Our target is a biotin--[biotin carboxyl-carrier protein] ligase from Burkholderiales, an enzyme that attaches biotin to its carrier protein. Here is its sequence: MNTSSAFTLPSPRDMMAELRTRLPHFPQIRWVDSTESTNADLLALARQESGPRVRPWLLGAHLQSRGRGRAGRTWENSIGANLMFSCAFDIFLPTRQLPTLSPLSGLATTEALRQFVEPALRNRLAMKWPNDVLWDQAKLSGILVEATRASAAPSSSDHHVVIIGVGLNLREAATLSQNTQRAIADWSNIAEHSQQASLARCSDIVAKVAQSLYLSLNHVTAQGFADLPNRYAQVDALIGQQVHIIDNGQVLHTGIVTGINTSGQLLLRHPDGSERAVTVGEVSVRAQR

The site combines one face of a helix, nearby strands and several proline-rich loops. We start with this minibinder of 92 residues: MNYEDFDFEEFFKKLAKYDYNKEERKLFRLFKQLMFQLYVLIMIDENSEFYKDIMKFYKSSMERVKEENPELYELFMKNFKEYIEKIKKLKE

A model of the two together, with the target as the first chain:
């Protein structure tokens, strides 16, 4: 296997320089040693009354403290264990369509990551609705989508700034898995099987994901969401499986996953043959064997 | 490069006065999206593969506008030409 140096995080300065070369169409690219949340920072910048208005933006960090709001988690990592960044994009969509951007962003991220592995391995990179990317059923990456109005002016109802945060595990998944009691994967696990993945630089991964997100947002503005279910089916980790939909530790629904619809809702078939749509929100999904 | 010198709100002001029906609002959102994206691309390198991909997307999108609403197409294309002129002056 090639050395881990290819997907080792370079300094923040070097990361910024590499990304500026790969993403010349991003007017603002920053990478910092540490911040609380890259999503929160870009949201705050987008809400700044006299702040910059020309996007896309990218902000990455070698370390994110999560503060409260991540109850029950102790997040320990060494520098270089996680690839964490957010992008901010302008999008012109009705507000009611914004929740669909969560599974769309996970889909676009999964499609981008698949380009770093040989075709025979691509089905091992899959999407768990609504916002997790898996390698061999273990969490490799999480996606968080937030949105705000594009300006302080009350007038434009369809112009949003959408913030898409991506966290990807590079190394030390075994330690994180033990600490969280969850199956966690990292890029080094993929690199053990894939020469292409072992040669990927962190800046290549970030740039490919950022570009895939950018193009996917363009696509839905132009074409809507009609092709979303078919695209998503190609990466869907849950399709055909019995799952529980869980809220506050309580199972709300159980059924067989049949895919997602054009609103990005998870479709479940009940034993009686009826179908239920589950909206992206505060619920979690647990597959049952 | 100072991307913040262009006033998008002022530029789109006259198009925002048009009373769009539901389908026309969808086409107007598409036009605005394309203009925001093209702004940065015109300010940088027109020879990149990414620029070529976005221009292909722009052309196909505007052909759709032309087929669905020729009058709106003509309005958008008139404003597109003015938009490009203004951006090229900023680039100089």
């Amino acid at each position: 296997m090639n050395t881990s140096s290819a997907f080792t995080l370079p300094s923040p300065r070097d990361m910024m320089a590499e990304l500026r070369t790969r993403l010349p169409h991003f007017p603002q690219i920053r990478w910092v040693d540490s911040t609380e949340s890259t999503n929160a920072d870009l949201l705050a910048l987008a809400r700044q009354e006299s702040g910059p208005r020309v996007r896309p933006w990218l902000l990455g960090a070698h370390l994110q403290s999560r503060g409260r709001g991540r109850a029950g988690r102790t997040w320990e990592n060494s520098i270089g264990a996680n690839l964490m960044f957010s992008c901010a994009f302008d999008i012109f969509l009705p507000t009611r369509q914004l929740p669909t951007l969560s599974p769309l962003s996970g889909l676009a991220t999964t499609e981008a990551l698949r380009q770093f592995v040989e075709p025979a391995l691509r089905n091992r990179l899959a999407m768990k609705w609504p916002n997790d990317v898996l390698w061999d059923q273990a969490k490799l990456s999480g996606i968080l989508v937030e949105a705000t109005r594009a300006s302080a002016a009350p007038s434009s109802s369809d112009h949003h700034v959408v913030i898409i945060g991506v966290g990807l595990n590079l190394r030390e998944a075994a330690t994180l898995s033990q600490n969280t009691q969850r199956a966690i994967a990292d890029w080094s696990n993929i690199a053990e099987h894939s020469q292409q993945a072992s040669l990927a630089r962190c800046s290549d991964i970030v740039a490919k994901v950022a570009q895939s997100l950018y193009l996917s947002l363009n696509h839905v503005t132009a074409q809507g969401f009609a092709d979303l279910p078919n695209r998503y089916a190609q990466v869907d980790a849950l399709i055909g499986q019995q799952v529980h939909i869980i809220d506050n530790g309580q199972v709300l629904h159980t059924g067989i996953v049949t895919g997602i619809n054009t609103s990005g809702q998870l479709l479940l078939r009940h034993p009686d043959g009826s179908e239920r749509a589950v909206t992206v929100g505060e619920v979690s999904v647990r597959a049952q064997r | 490069m100072n991307y913040e010198d262009f006033d998008f709100e002022e530029f789109f002001k006259k198009l925002a006065k048009y009373d769009y029906n539901k389908e026309e609002r969808k086409l107007f959102r598409l036009f605005k999206q394309l203009m925001f994206q093209l702004y940065v691309l015109i300010m940088i390198d027109e020879n990149s593969e990414f620029y070529k991909d976005i221009m292909k997307f722009y052309k196909s999108s505007m052909e759709r506008v032309k087929e669905e609403n020729p009058e709106l197409y003509e309005l958008f294309m008139k404003n597109f030409k003015e938009y490009i002129e203004k951006i090229k002056k900023l680039k100089e």

The binder's second helix runs across the site, reaching the target's Phe92 and Asp158 toward one end and its His25, Pro27 and Val54 toward the other. Its third helix meets the target helix bearing Asn218 and Ala222. Every structure and outcome here is computed, and none has been confirmed by experiment. Each variant is compared with the parent sequence, meaning the best design so far.

After E4L and R29V, the binder is predicted to show a large loss in affinity. In the parent sequence, Glu4 hydrogen-bonds to the target backbone at Arg53 and Val54, while Arg29 lies along the target's Phe92, Leu93 and Pro94 and forms a salt bridge with Asp158. The variant cannot be placed reliably on the target. Valine lacks arginine's reach and charge, which may matter, but either substitution could be responsible.

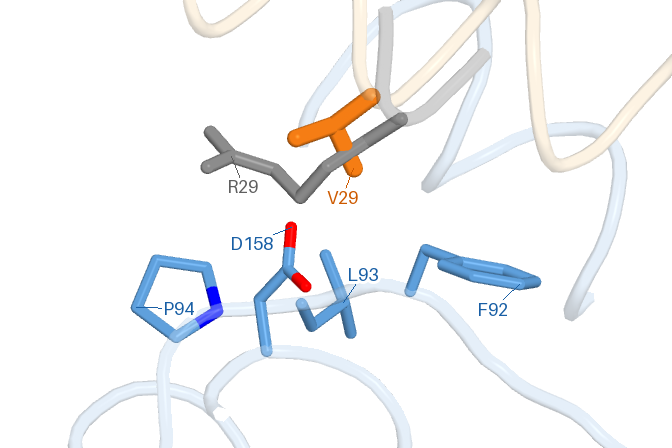
R29V is shown with the old side chain in gray, the new one in orange, and target residues Phe92, Leu93, Pro94 and Asp158 in blue. These views use one predicted model apiece and draw its polar contacts as dashes; the description keeps to bonds found in a majority of the models.

For Y3W with D45A, the prediction is favorable. Trp3 rests against the target's Pro27 and Val54, as tyrosine did. Asp45 had no stable partner, whereas Ala45 meets the target's Pro24 and His25. The binder's Ile44 and Ser48 also reach that loop, although its Glu4 loses contacts. A larger ring and an uncharged side chain may both suit this proline-rich surface. Both substitutions are carried forward.

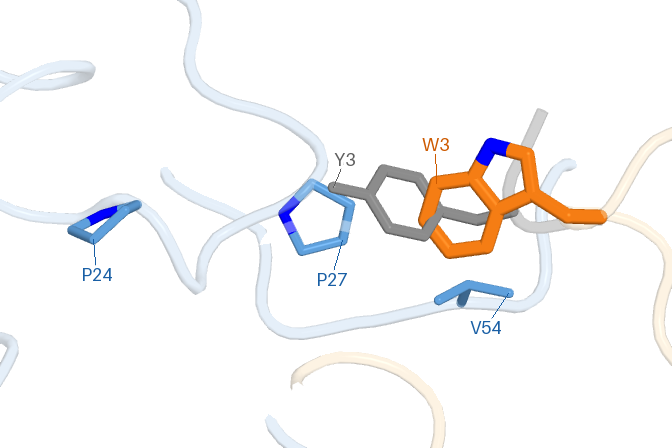
Y3W appears with the target's Pro24, Pro27 and Val54.

If the binder takes on E4L, R29S, A45V and F50Y, its modelled engagement with the target is severely impaired. Ser29 still touches the target's Phe92, but gives up Leu93 and Pro94 and trades the Asp158 salt bridge for a hydrogen bond. Leu4 finds no lasting contact. Val45 and Tyr50 both lose the target's Pro24, though the tyrosine reaches Arg22 and Leu23. Shortening Arg29 is one plausible cause, and we keep the parent sequence.

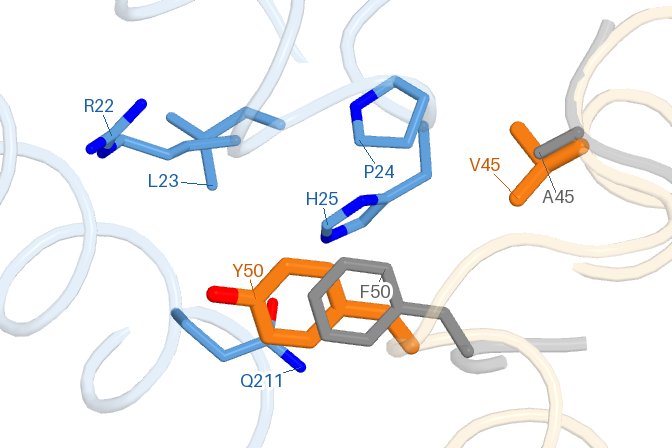
F50Y and A45V are drawn with target residues Arg22, Leu23, Pro24, His25 and Gln211.

The variant with D5E, K32Q, F36V and F57Y is expected to be better able to bind. Tyr57 retains the packing against the target's Asn218 and Ala222 and adds a hydrogen bond to the Asn218 backbone, while Glu5 reaches the target's Gly51. Gln32 and Val36 stay on the target's Phe92, though the former gives up a salt bridge to Asp158 and the latter a contact with His159. The new hydroxyl may help, but the credit belongs to the group, and all four join the parent sequence.

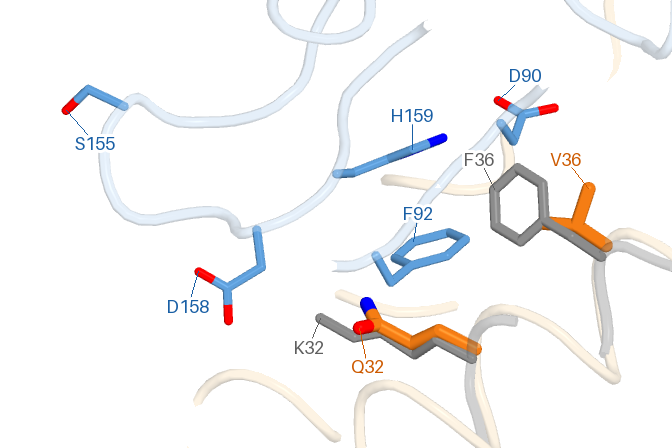
F36V and K32Q are shown with the target's Asp90, Phe92, Asp158 and His159.

Incorporating F8L, L30A, Q33N and R64S sharply reduces predicted affinity. Every one of these side chains gets smaller. Leu8 leaves the target's Val54, Ala30 only grazes its helix, and Ser64 loses the hydrogen bond to its Ala222 backbone. Asn33 bonds to the target's Asn218 in place of Thr221 and the Asp90 backbone. Lost reach seems a reasonable explanation.

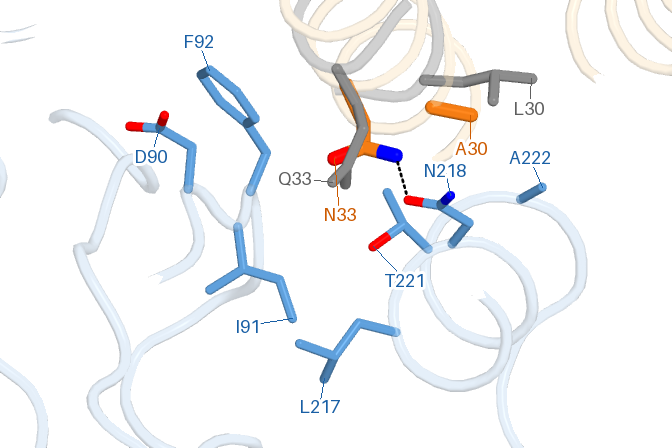
Q33N and L30A appear among target residues including Asp90, Phe92, Asn218, Thr221 and Ala222.

After F6Y and Y39F, computed affinity is about level with the parent sequence, which we retain. Either ring at position 6 merely brushes the target's Arg53 and Val54. Phe39 sits against that same valine just as tyrosine did, suggesting that the hydroxyl at position 39 contributes little.

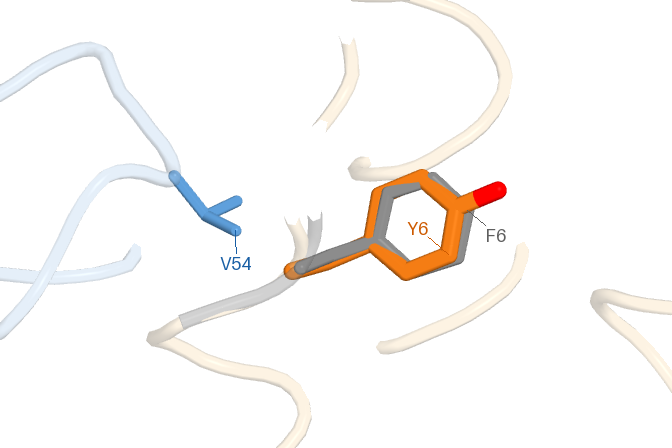
F6Y is drawn with the target's Val54.

For E4R, Q33E, Q37E and I44V, the prediction is strongly unfavorable, and no reliable bound arrangement emerges. In the parent sequence, Gln33 hydrogen-bonds to the target's Asp90 backbone and Thr221, and Gln37 to its Asn218. Glutamate has a similar shape, but cannot donate such bonds and may bury a charge. The variant also reverses the charge at position 4 and trims Ile44, which covers the target's His25 and Pro27, so the cause remains open.

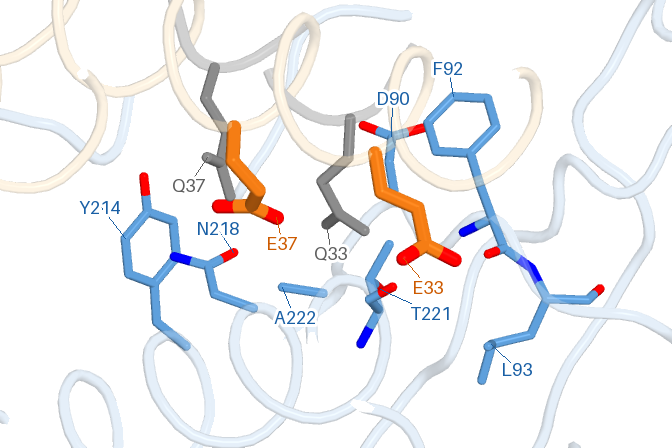
Q33E and Q37E are laid onto the parent's pose, with target residues including Asp90, Phe92, Tyr214, Asn218 and Thr221.

If the binder takes on E4F, F6S, E9I and F50I, its engagement is expected to be impaired. Phe4 touches the target's Val54, but the backbone pairing with Arg53 and Val54 disappears, and Ser6 has no steady partner. Ile9 loses glutamate's contacts with the target's Ala152, Ala153 and His159, while Ile50 keeps His25 but loses Gln211. The binder's Trp3 also comes away. A new salt bridge from its Glu5 to the target's Arg53 apparently cannot compensate.

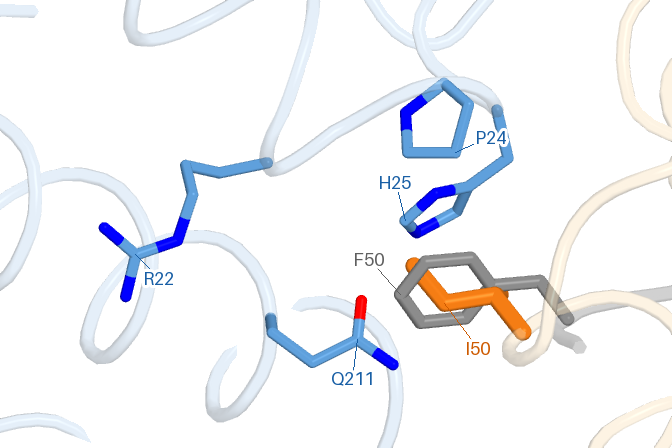
F50I appears with target residues Arg22, Pro24, His25 and Gln211.

The variant with L30A and S60E is predicted to be far less able to bind. In the parent sequence, Leu30 leans on the target's Ala222, and Ser60, in the third helix, has no consistent contact. A smaller side chain could leave a gap, or a new charge could be poorly accommodated, but the variant has no dependable placement whose contacts could tell us.

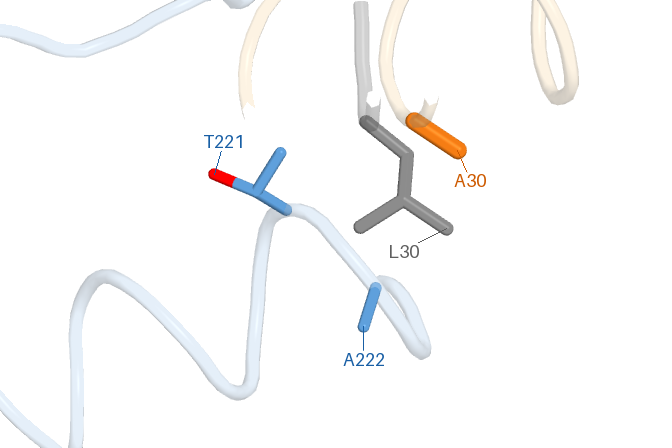
L30A is overlaid on the parent's pose, with the target's Thr221 and Ala222.

Incorporating E5D, F12Y, Y39I and Y57F greatly reduces modelled affinity. Phe57 keeps its packing but cannot hydrogen-bond to the target's Asn218 backbone. Asp5 and Tyr12 make only glancing contact with the target's Gly51 and Phe92, respectively, while Ile39 stays on Val54. This fits a useful role for the Tyr57 hydroxyl, without isolating it.

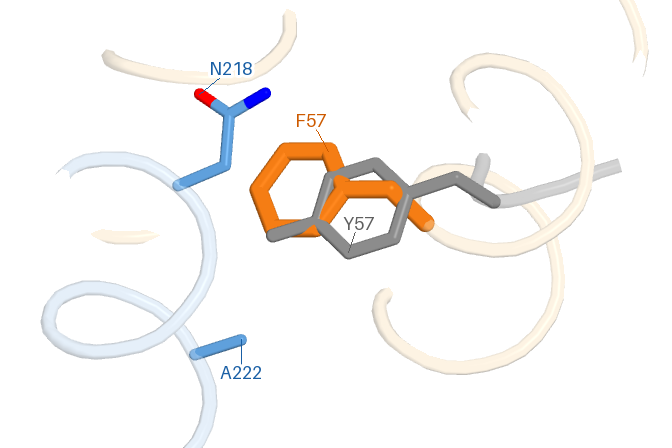
Y57F is shown with target residues Asn218 and Ala222.

After L30A and V40P, the binder shows roughly the same predicted affinity, so the parent sequence stands. Ala30 scarcely reaches the target helix. Pro40 keeps the target's Pro27 and exchanges His25 for Val54, while the binder's Glu9 shifts its hydrogen bonding from the target's His159 to Ser155 and Ser156. Proline often disrupts helices, yet seems tolerated here. So does L30A, which casts suspicion on S60E in the earlier pair, unless V40P is compensating.

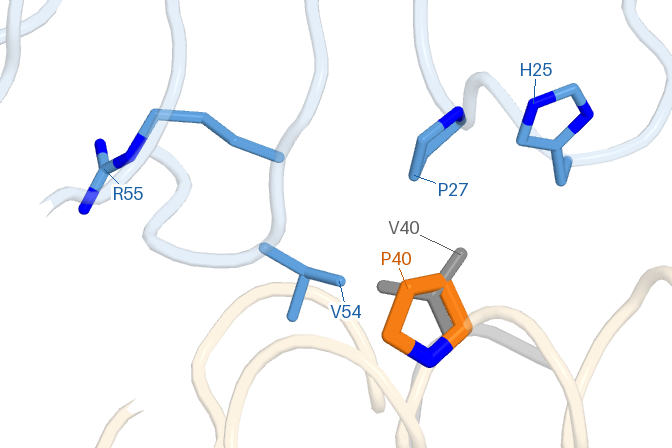
V40P is drawn with the target's His25, Pro27, Val54 and Arg55.

For S48E with K89E, the computed effect is unfavorable. Glu48 loses serine's contact with the target's Pro24, and the binder's Phe50 slips off the target's Gln211. Position 89, in the fourth helix, has no stable target contact before or after. A charged side chain may fit poorly beside that proline, though an indirect effect of K89E is possible.

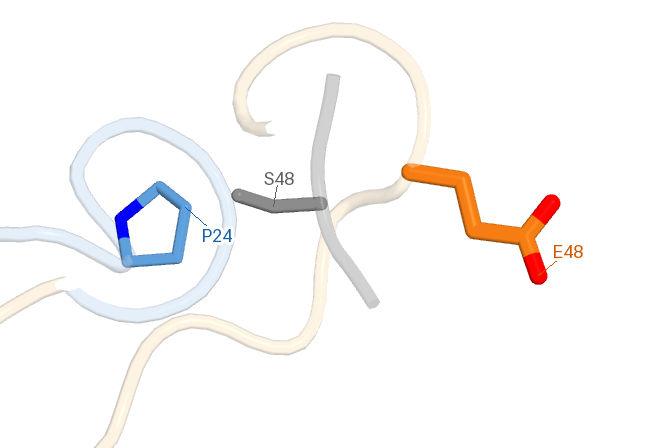
S48E appears with the target's Pro24.

If the binder takes on Y39F and R64K, its predicted engagement is badly impaired. Phe39 still meets the target's Val54, and Lys64 still bonds to its Ala222 backbone, so the local contacts do not explain the drop. Elsewhere, the binder's N-terminal loop loses contacts and its Gln37 leaves the target's Tyr214. Since Y39F was tolerated alongside F6Y, R64K is the likelier cause, perhaps because lysine cannot reproduce the geometry of arginine's flat guanidinium group.

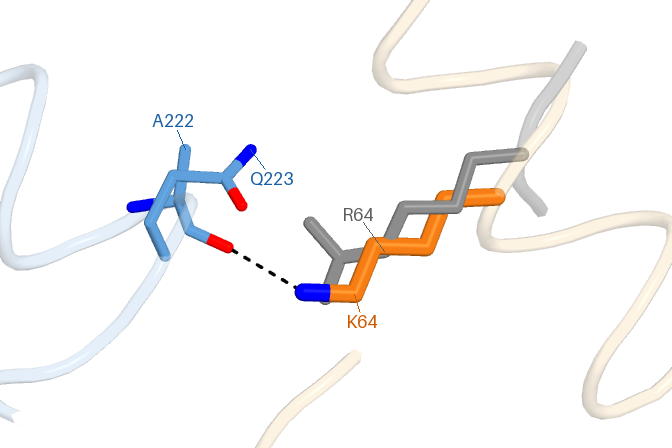
R64K is shown with target residues Ala222 and Gln223.

The variant with F8D, Q32M, Q33Y and Q37Y is expected to be much less able to bind, and its position on the target is uncertain. In the parent sequence, Phe8 covers the target's Val54, Gln32 rests on its Phe92, and Gln33 and Gln37 supply hydrogen bonds at the center of the site. Bulky tyrosines may crowd that center, and aspartate is probably a poor partner for valine.

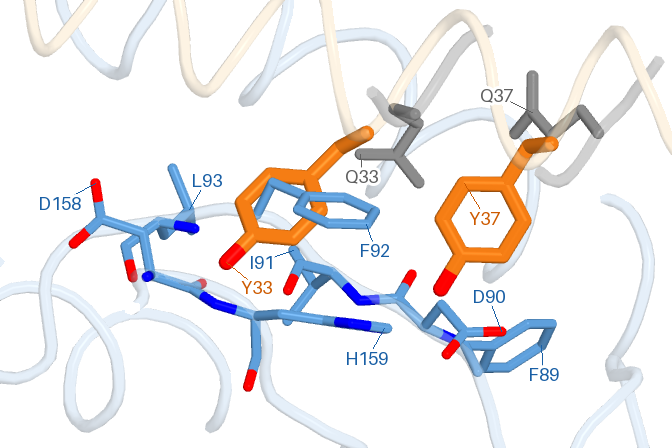
Q33Y and Q37Y are superimposed on the parent's pose, with target residues including Asp90, Phe92, Asp158 and His159.

Our best design overall carries Y3W, D5E, K32Q, F36V, D45A and F57Y. It is predicted to bind better than the starting design, with a confidently modelled interface. Here is its sequence: MNWEEFDFEEFFKKLAKYDYNKEERKLFRLFQQLMVQLYVLIMIAENSEFYKDIMKYYKSSMERVKEENPELYELFMKNFKEYIEKIKKLKE

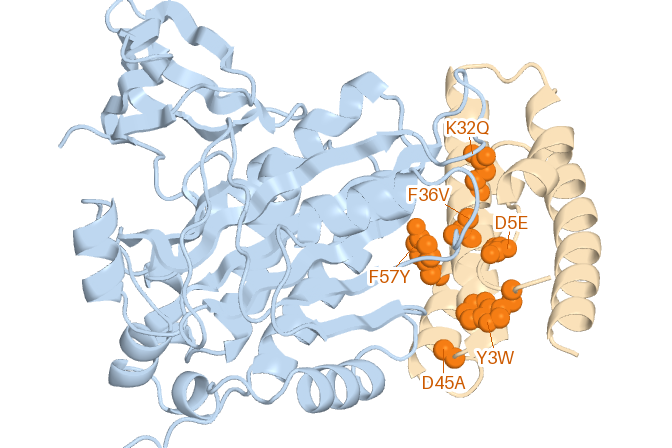
The final complex shows the target in pale blue and the binder in pale orange, with side chains that differ from the start as orange spheres.

So what does this target want? Since the substitutions came in groups, the answer for each position is an inference. At the center, the predictions favor glutamines at binder positions 33 and 37, offering hydrogen bonds to the target's Asp90 backbone, Thr221 and Asn218. They favor arginine at 29, lying along the target's Phe92 and pairing with Asp158, and tyrosine at 57 and arginine at 64, bonding to the backbone of the target helix.

Around the target's Pro24, His25, Pro27 and Val54, they favor largely nonpolar cover from the binder: aromatic rings at 3, 8, 39 and 50, aliphatic side chains at 40 and 44, and small, uncharged ones at 45 and 48. The binder's Glu4 adds backbone pairing with the target's Arg53 and Val54. There appears to be some freedom at binder positions 6, 30, 39 and 40. The predictions argue against shortening, charging or enlarging the central glutamines, replacing Arg29 or Arg64, and introducing glutamate at 48 or 60.